# Side-chain replacements at an antibody interface with an HMA domain

The starting design is an antibody Fv that sits against a helix and neighbouring loops of an HMA domain-containing protein from Candidatus Schekmanbacteria. Structures and binding changes alike are computed, not measured in the laboratory.

Target: METTLSVDGMSCMHCVNKVTKIISGFKSAKEVKVDLDKKEAKFNFDESAVDLNNIIGAIKKAGFEASKK

Starting design: VH: QVQLVQSGAEVKKPGSSVKVSCKASGGSFSNYEISWVRQAPGQGLEWMGRIFPKRGTANYAQKFQGRVTITADKSTSTAYMELSSLRSEDTAVYYCAREGYVTVPRGYHFFLDVWGQGTAVTVSS VL: DIQMTQSPSSLSASVGDRVTITCRASQSIDSDLSWYQQKPGKAPKLLIYAASTLQSGVPSRFSGSGSGTDFTLTITSLQPEDFATYYCQQEYSDLWTFGQGTKVEIK

This is the structural model for those sequences.
């Protein structure tokens, strides 16, 4: 399943990397692409294996705003 | 090819400030972060902080928080590092360096791939 | 802050020797480690990034290995131009730190 999250609060390449690493830490998350200018994260995941809200929650815990587009 | 050229040597009195410039040429400026690294005589390298010129966002090492200001001017492709309340311990060579990166499946690897020539700052009475 | 500790602080070696320098992180940094070479009066030069990837233009006698907390830089047949100080640097956190340096001197 492909999804796009809105991610706010990324202000540098190290923020982009942090969000990328958080999403990539979920086992079923693949092809993670984080775009600073668009304020988006796109990735594929197995909806039966991972609740999208857990991914969103992890991003928020790291200090960013996140929601499903 | 990207080059970083820094301003010339400075001699300063304790309690004053110094502002070092770092001009980039031969490549994109706004898309790369610029680090500042210093080296006191006979000592190792010490990371001070960085600027992201695209967003004007800076990060500082905790040791320098409150005394260092790092800025960038995209129109002149120039980064600046200003250190205030100078002490003799601030006598050092100050380098700017570009934060290069490569994309990997799980994010990025960063490194300092292009360095300025260094700016000697001497703080003495 | 993530502390980086290099060993040894200095060493003496002859041309042709095999030289090994170690770097230890105070916590796991995965493979987020770079090595730099610095000669007196010069800016540092990137040798290796991502623990083991050689920067373009760096001679193949340089190699890096390790992950987690323990990392090694190896020079296999030391050349006259390799007498310099070597620094490791972690990029795991946004707050970067260098090791204290290892000086490689002519015997």
């Amino acid at each position: 399943m492909e999804t796009t999250l809105s991610v706010d609060g990324m202000s540098c390449m190290h923020c982009v990397n942090k969000v990328t690493k958080i999403i990539s830490g979920f086992k079923s998350a693949k092809e993670v692409k984080v775009d600073l200018d668009k304020k988006e994260a796109k990735f594929n995941f197995d909806e039966s294996a991972v609740d999208l809200n857990n991914i969103i929650g992890a991003i928020k815990k790291a200090g960013f705003e996140a929601s499903k587009k | 090819q990207v080059q970083l050229v820094q301003s010339g040597a400075e001699v300063k009195k304790p309690g004053s400030s110094v502002k070092v410039s770092c001009k980039a040429s031969g490549g994109s400026f706004s898309n790369y972060e610029i680090s500042w690294v210093r080296q006191a005589p006979g000592q190792g390298l010490e990371w001070m902080g960085r600027i992201f010129p695209k967003r004007g966002t800076a990060n500082y090492a905790q040791k320098f928080q409150g005394r260092v200001t790092i800025t960038a001017d995209k129109s002149t492709s120039t980064a600046y590092m200003e250190l205030s309340s100078l002490r003799s311990e601030d006598t050092a060579v100050y380098y700017c360096a570009r934060e290069g990166y490569v994309t990997v499946p799980r994010g990025y690897h960063f490194f300092l791939d292009v360095w300025g020539q260094g700016t000697a700052v001497t703080v003495s009475s | 802050d993530i502390q980086m500790t290099q060993s040894p602080s200095s060493l003496s070696a002859s041309v042709g020797d095999r030289v090994t320098i170690t770097c230890r992180a105070s916590q796991s940094i995965d493979s987020d480690l770079s090595w730099y070479q610095q000669k007196p009066g010069k800016a540092p030069k990137l040798l290796i990034y991502a623990a083991s990837t050689l920067q373009s233009g760096v001679p193949s006698r340089f190699s890096g290995s390790g992950s987690g907390t323990d990392f090694t830089l190896t020079i296999t047949s030391l050349q006259p131009e390799d007498f310099a100080t070597y620094y490791c640097q972690q990029e795991y956190s946004d707050l970067w730190t260098f090791g204290q340096g290892t000086k490689v001197e002519i015997k």

Numbering is sequential along each chain. Binder residues are marked VH or VL, and unmarked residues belong to the target.

The interface centres on His14, which hydrogen-bonds with VH Glu33, Arg50 and Glu99 and lies against VH Phe110 and VL Trp96. CDR-H2 covers the loops around Ser11 and Leu36, CDR-H3 follows the helix from Met13 to Ser24, and VL Asp32 forms a salt bridge with Lys21.

## 1. VH E33M and F110K

VH Glu33 hydrogen-bonds to His14, while VH Phe110 rests against Met13, His14 and Asn17. The predicted affinity with these replacements falls far below that of the starting design, and no reliable complex emerges. Removing a hydrogen-bond acceptor and putting a charge in place of a ring could both be costly.

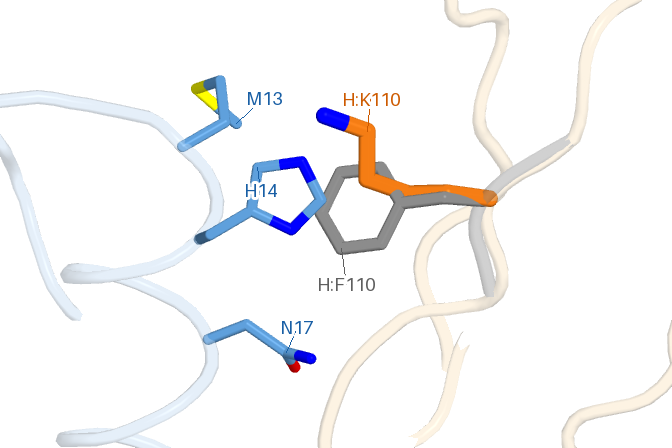
VH F110K, laid onto the earlier pose beside Met13, His14 and Asn17, with the old side chain gray, the new one orange and target residues blue. The close-ups each come from a single predicted structure, whose polar contacts are dashed; some don't hold up in repeat predictions, and the text doesn't count them.

## 2. VH R50N and VL D94Y

VH Arg50 lies against His14 and hydrogen-bonds to it, whereas VL Asp94 only grazes Lys18. Much weaker binding is computed for this pair. The variant cannot be placed with confidence, though asparagine may be too short to reach His14.

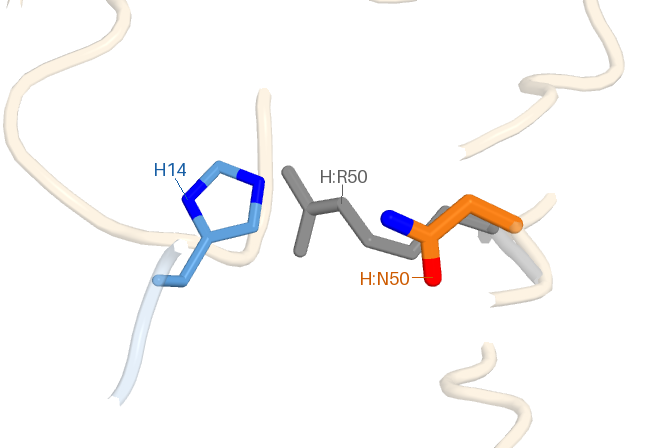
VH R50N beside His14.

## 3. VH F52I and Y108F

VH Phe52 contacts Cys12, Met13 and Leu36. VH Tyr108 covers Met13, Val16 and Asn17, with a hydrogen bond from its backbone to Asn17. According to the prediction, the replacements make the binder far worse at holding the target. No dependable structure shows whether the lost ring or the lost hydroxyl matters more.

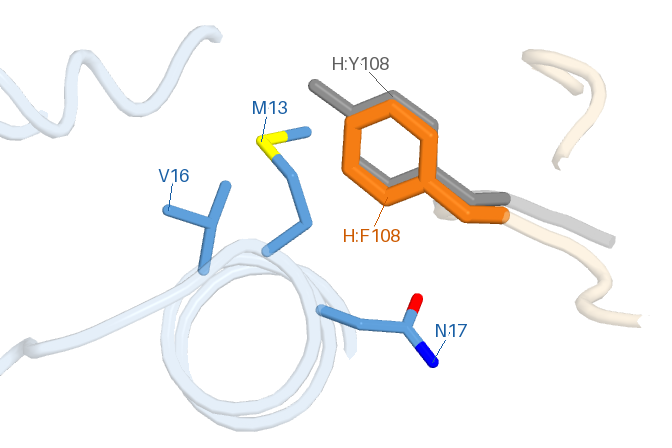
VH Y108F with Met13, Val16 and Asn17.

## 4. VH R55Y and Y108N

VH Arg55 touches Leu36, hydrogen-bonds to its backbone and forms a salt bridge with Asp37, while VH Tyr108 lies along the helix. Against the best design so far, still the starting one, the variant is predicted to bind more weakly.

VH Tyr55 meets Ser11 and Leu36 and hydrogen-bonds to Asp37. VH Asn108 keeps the backbone bond to Asn17 but gives up the packing against the helix, a plausible source of the loss.

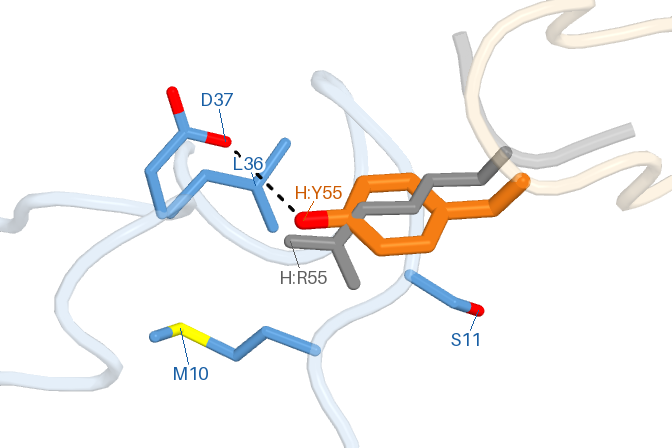
VH R55Y among Met10, Ser11, Leu36 and Asp37.

## 5. VH E33D and F110Y

This step shortens VH Glu33, a hydrogen-bond partner of His14, and adds a hydroxyl to VH Phe110, which adjoins Met13, His14 and Asn17. The modelled hold is much looser, with no trustworthy arrangement. Both replacements are conservative, suggesting that at least one position demands a precise fit.

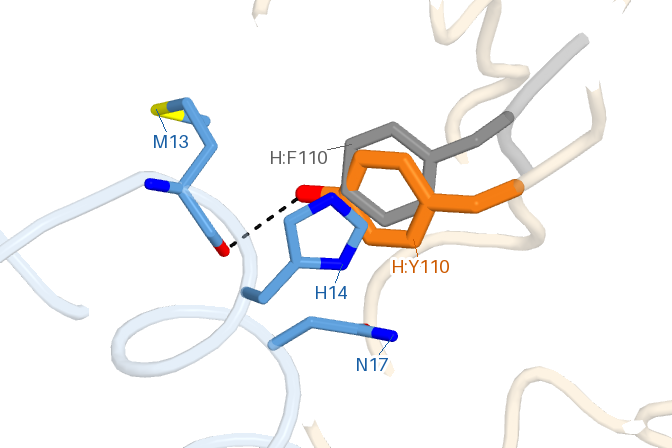
VH F110Y beside Met13, His14 and Asn17.

## 6. VH F52R, P105I and R106Y with VL D94L

VH Phe52 lies against Cys12, Met13 and Leu36. VH Pro105 brushes Ser24, VH Arg106 bonds to that serine's backbone, and VL Asp94 grazes Lys18. The variant's predicted affinity trails far behind that of the best design so far.

VH Arg52 retains only Leu36, VH Ile105 makes no lasting contact, and VH Tyr106 touches Ser24 without the bond. VL Leu94 reaches His14, but VH Glu33 loses its hydrogen bond there. A disturbed fit from Cys12 to His14 may explain the decline.

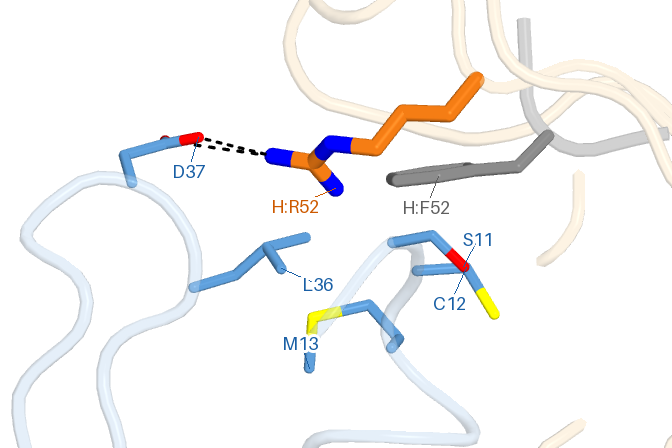
VH F52R with Ser11, Cys12, Met13, Leu36 and Asp37.

## 7. VH F52N and T57I

VH Phe52 spans Cys12, Met13 and Leu36, and VH Thr57 touches Ser11 and hydrogen-bonds to its backbone. The computed result is weaker binding. VH Asn52 merely skims the surface, and VH Ile57 contacts Ser11 without the hydrogen bond. Either loss could contribute, as could a new approach of VH Arg55 to the like-charged Lys39.

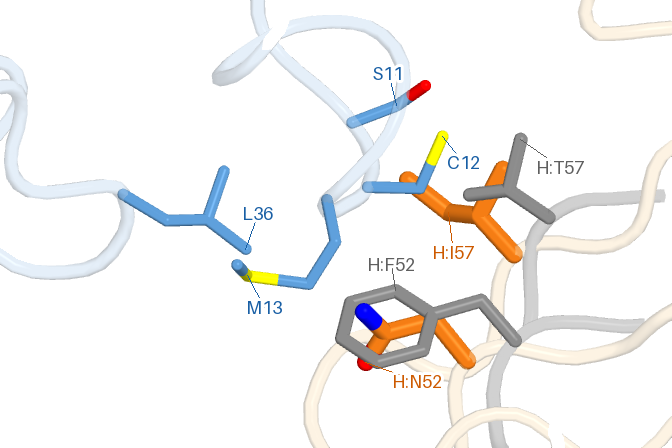
VH F52N and T57I near Ser11, Cys12, Met13 and Leu36.

## 8. VH P105K and F110Y

VH Pro105 scarcely reaches Ser24, whereas VH Phe110 sits against Met13, His14 and Asn17. The prediction makes this binder much worse at holding the target and leaves its placement uncertain. A second large loss involving VH F110Y casts suspicion on the hydroxyl, although neither step isolates it.

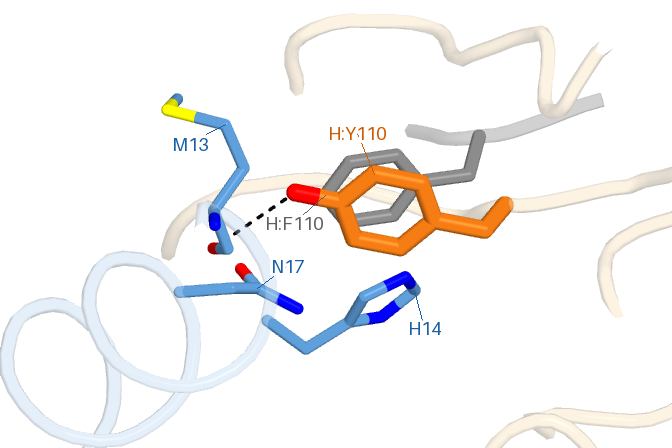
VH F110Y with Met13, His14 and Asn17.

## 9. VH E33P, R50K, R55S and N59H

VH Glu33 and Arg50 bond to His14, VH Arg55 engages Leu36 and Asp37, and VH Asn59 has no consistent target contact. Relative to the best design so far, the variant is expected to bind far more weakly. No reliable complex is available, but altering three hydrogen-bonding side chains together probably removes too much support.

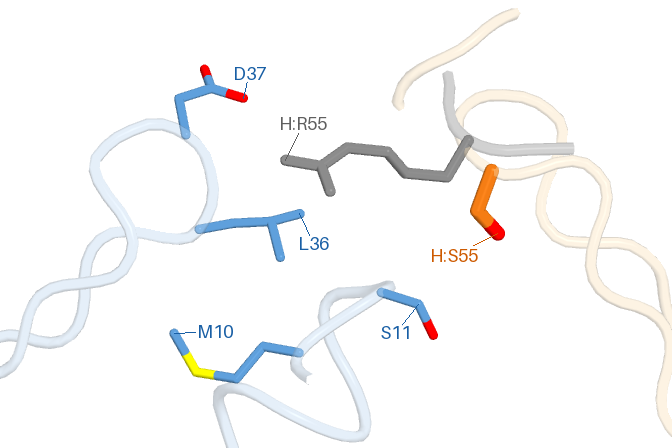
VH R55S among Met10, Ser11, Leu36 and Asp37.

## 10. VH R55Y and Y108V with VL E91D and W96F

VH Arg55 contacts Leu36 and Asp37, VH Tyr108 covers Met13, Val16 and Asn17, and VL Trp96 flanks His14. VL Glu91 has no regular partner on the target. The predicted hold is tighter, and all four replacements are carried forward.

VH Tyr55 makes the same contacts as in step 4, and VL Phe96 still flanks His14. The hydrogen bond with Ser24 passes from VH Arg106 to the backbone of VH Pro105. Unlike the asparagine of step 4, VH Val108 packs against Asn17 as well as keeping the backbone bond. That may explain the different outcome, but so may the VL replacements.

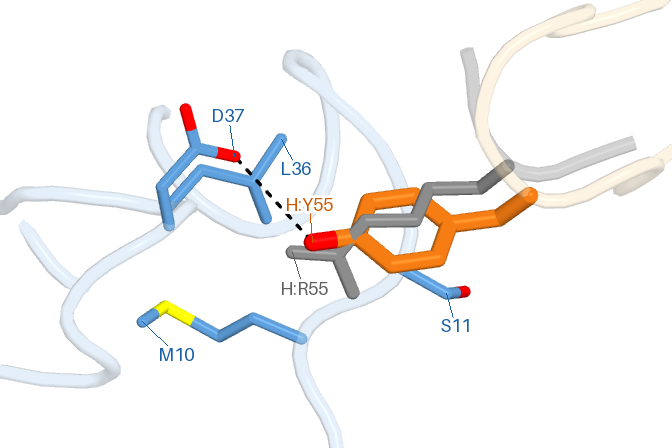
VH R55Y beside Met10, Ser11, Leu36 and Asp37.

## 11. VH R50T and K54I

VH Arg50 hydrogen-bonds to His14, and VH Lys54 forms a salt bridge with Asp37. Predicted affinity drops far below that of the step 10 design, and the binding geometry is unresolved. Isoleucine cannot pair with Asp37, which may matter more now that VH Arg55 is gone, and threonine may fall short of His14.

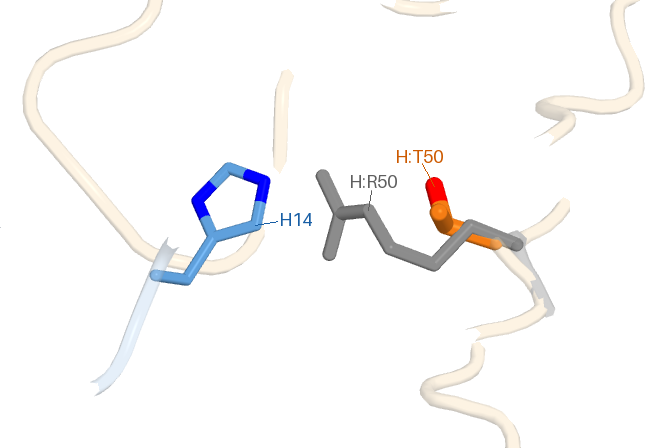
VH R50T, laid onto the earlier pose beside His14.

## 12. VH R50F and VL D94H

In the best design so far, VH Arg50 bonds to His14, while VL Asp94 now touches His14 and forms a salt bridge with Lys18. Tighter binding is computed for the pair, and both replacements are kept.

VH Phe50 lies against Cys12 and His14, VL His94 against His14, and VH Glu33 gains packing with Met13 and His14. The added packing appears to compensate for the lost polar contacts.

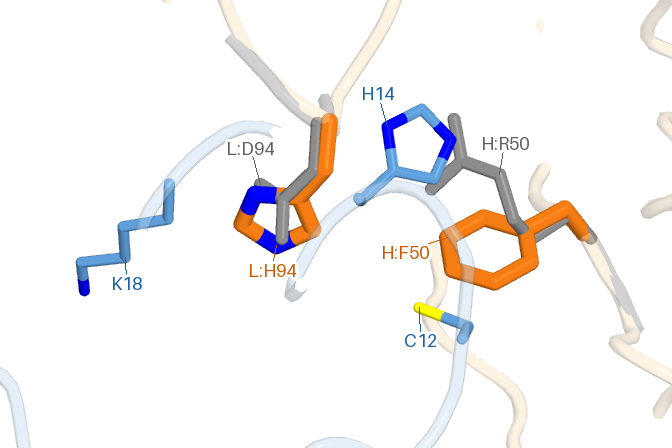
VH R50F and VL D94H with Cys12, His14 and Lys18.

## 13. VH F50R and V104T

VH Phe50 contacts Cys12 and His14, and VH Val104 just brushes Thr20. According to the prediction, these replacements make the binder better at holding the target, and both are carried forward.

VH Arg50 and Glu33 again hydrogen-bond to His14, VH Thr104 grazes Thr20 and Val32, and VH Pro105 meets Glu31, although VH Tyr55 loses its bond to Asp37. With arginine restored, the net gain over step 10 belongs to VL D94H and VH V104T taken together. Whether arginine itself is preferable to phenylalanine remains open.

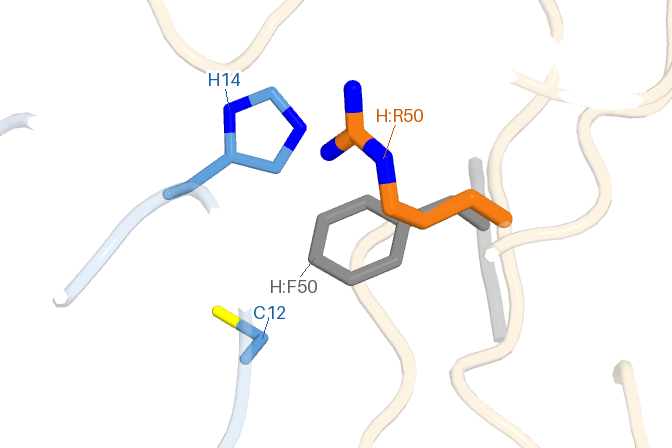
VH F50R beside Cys12 and His14.

## 14. VH Y101F, T103K and F110A with VL H94N

VH Tyr101 rests on Met13, which VH Thr103 lightly touches. VH Phe110 contacts Met13, His14 and Asn17, and VL His94 adjoins His14. Compared with the step 13 design, the variant is predicted to bind far more weakly, with no credible placement. Losing the VH Phe110 ring is a likely cause, though the four effects cannot be separated.

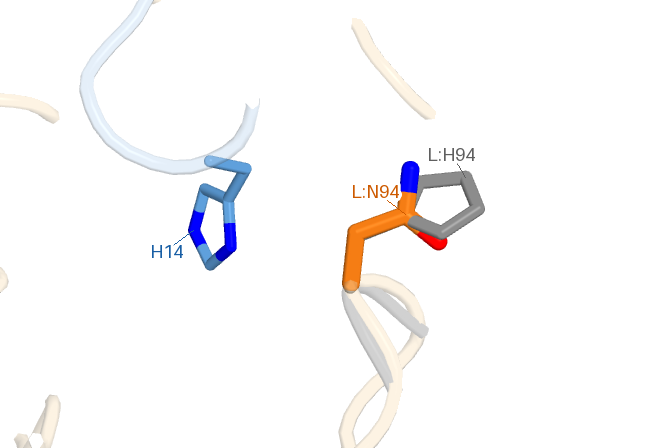
VL H94N, laid onto the earlier pose beside His14.

## 15. VH R50A, F52H, Y101L and V108Y

VH Arg50 bonds to His14, and VH Phe52 covers Ser11, Cys12 and Leu36. VH Tyr101 meets Met13, while VH Val108 lies against Val16 and Asn17. The modelled hold becomes much looser, and the new contacts cannot be read reliably. Since the starting design accommodates VH Tyr108, the other three replacements seem likelier causes.

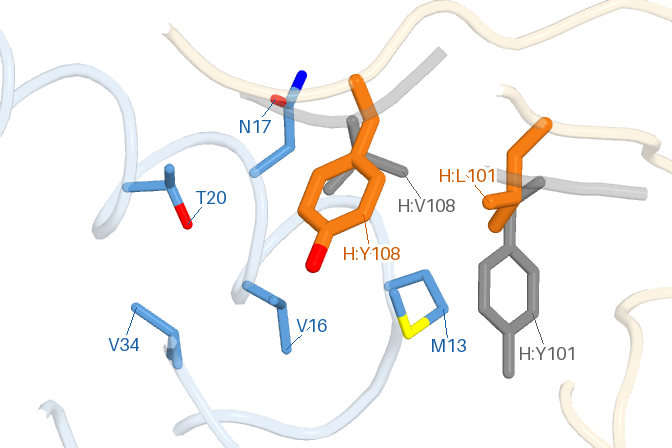
VH V108Y and Y101L with Met13, Val16, Asn17, Thr20 and Val34.

## The resulting design and the target's preferences

The best design overall comes from step 13 and is predicted to bind far better than the start. It carries VH R55Y, V104T and Y108V with VL E91D, D94H and W96F.

Final design: VH: QVQLVQSGAEVKKPGSSVKVSCKASGGSFSNYEISWVRQAPGQGLEWMGRIFPKYGTANYAQKFQGRVTITADKSTSTAYMELSSLRSEDTAVYYCAREGYVTTPRGVHFFLDVWGQGTAVTVSS VL: DIQMTQSPSSLSASVGDRVTITCRASQSIDSDLSWYQQKPGKAPKLLIYAASTLQSGVPSRFSGSGSGTDFTLTITSLQPEDFATYYCQQDYSHLFTFGQGTKVEIK

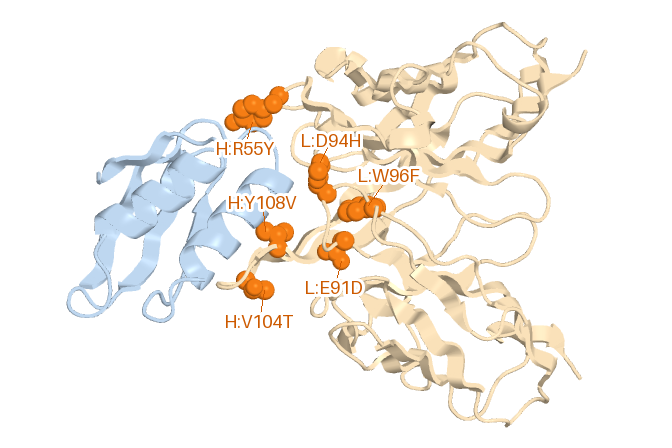
The whole final complex, with the target pale blue, the binder pale orange and side chains that differ from the start as orange spheres.

The predictions favor enclosing His14 with both polar groups and rings. VH Glu33, Arg50 and Glu99 supply hydrogen bonds, while VH Phe110, VL His94 and VL Phe96 provide packing. Phenylalanine is also accommodated at VH position 50. Along the helix, the favored design places aromatic VH Tyr101 on Met13, compact nonpolar VH Val108 on Val16 and Asn17, and acidic VL Asp32 opposite Lys21. Over the loops, it uses the rings of VH Phe52 and Tyr55, a hydrogen bond from VH Thr57 to Ser11, and the positive charge of VH Lys54 opposite Asp37.

Because every step combines replacements, preferences at single positions remain inferences. Within that limit, the predictions argue against replacing VH Glu33, Phe52 or Phe110, even with close relatives, and against small side chains at VH position 50.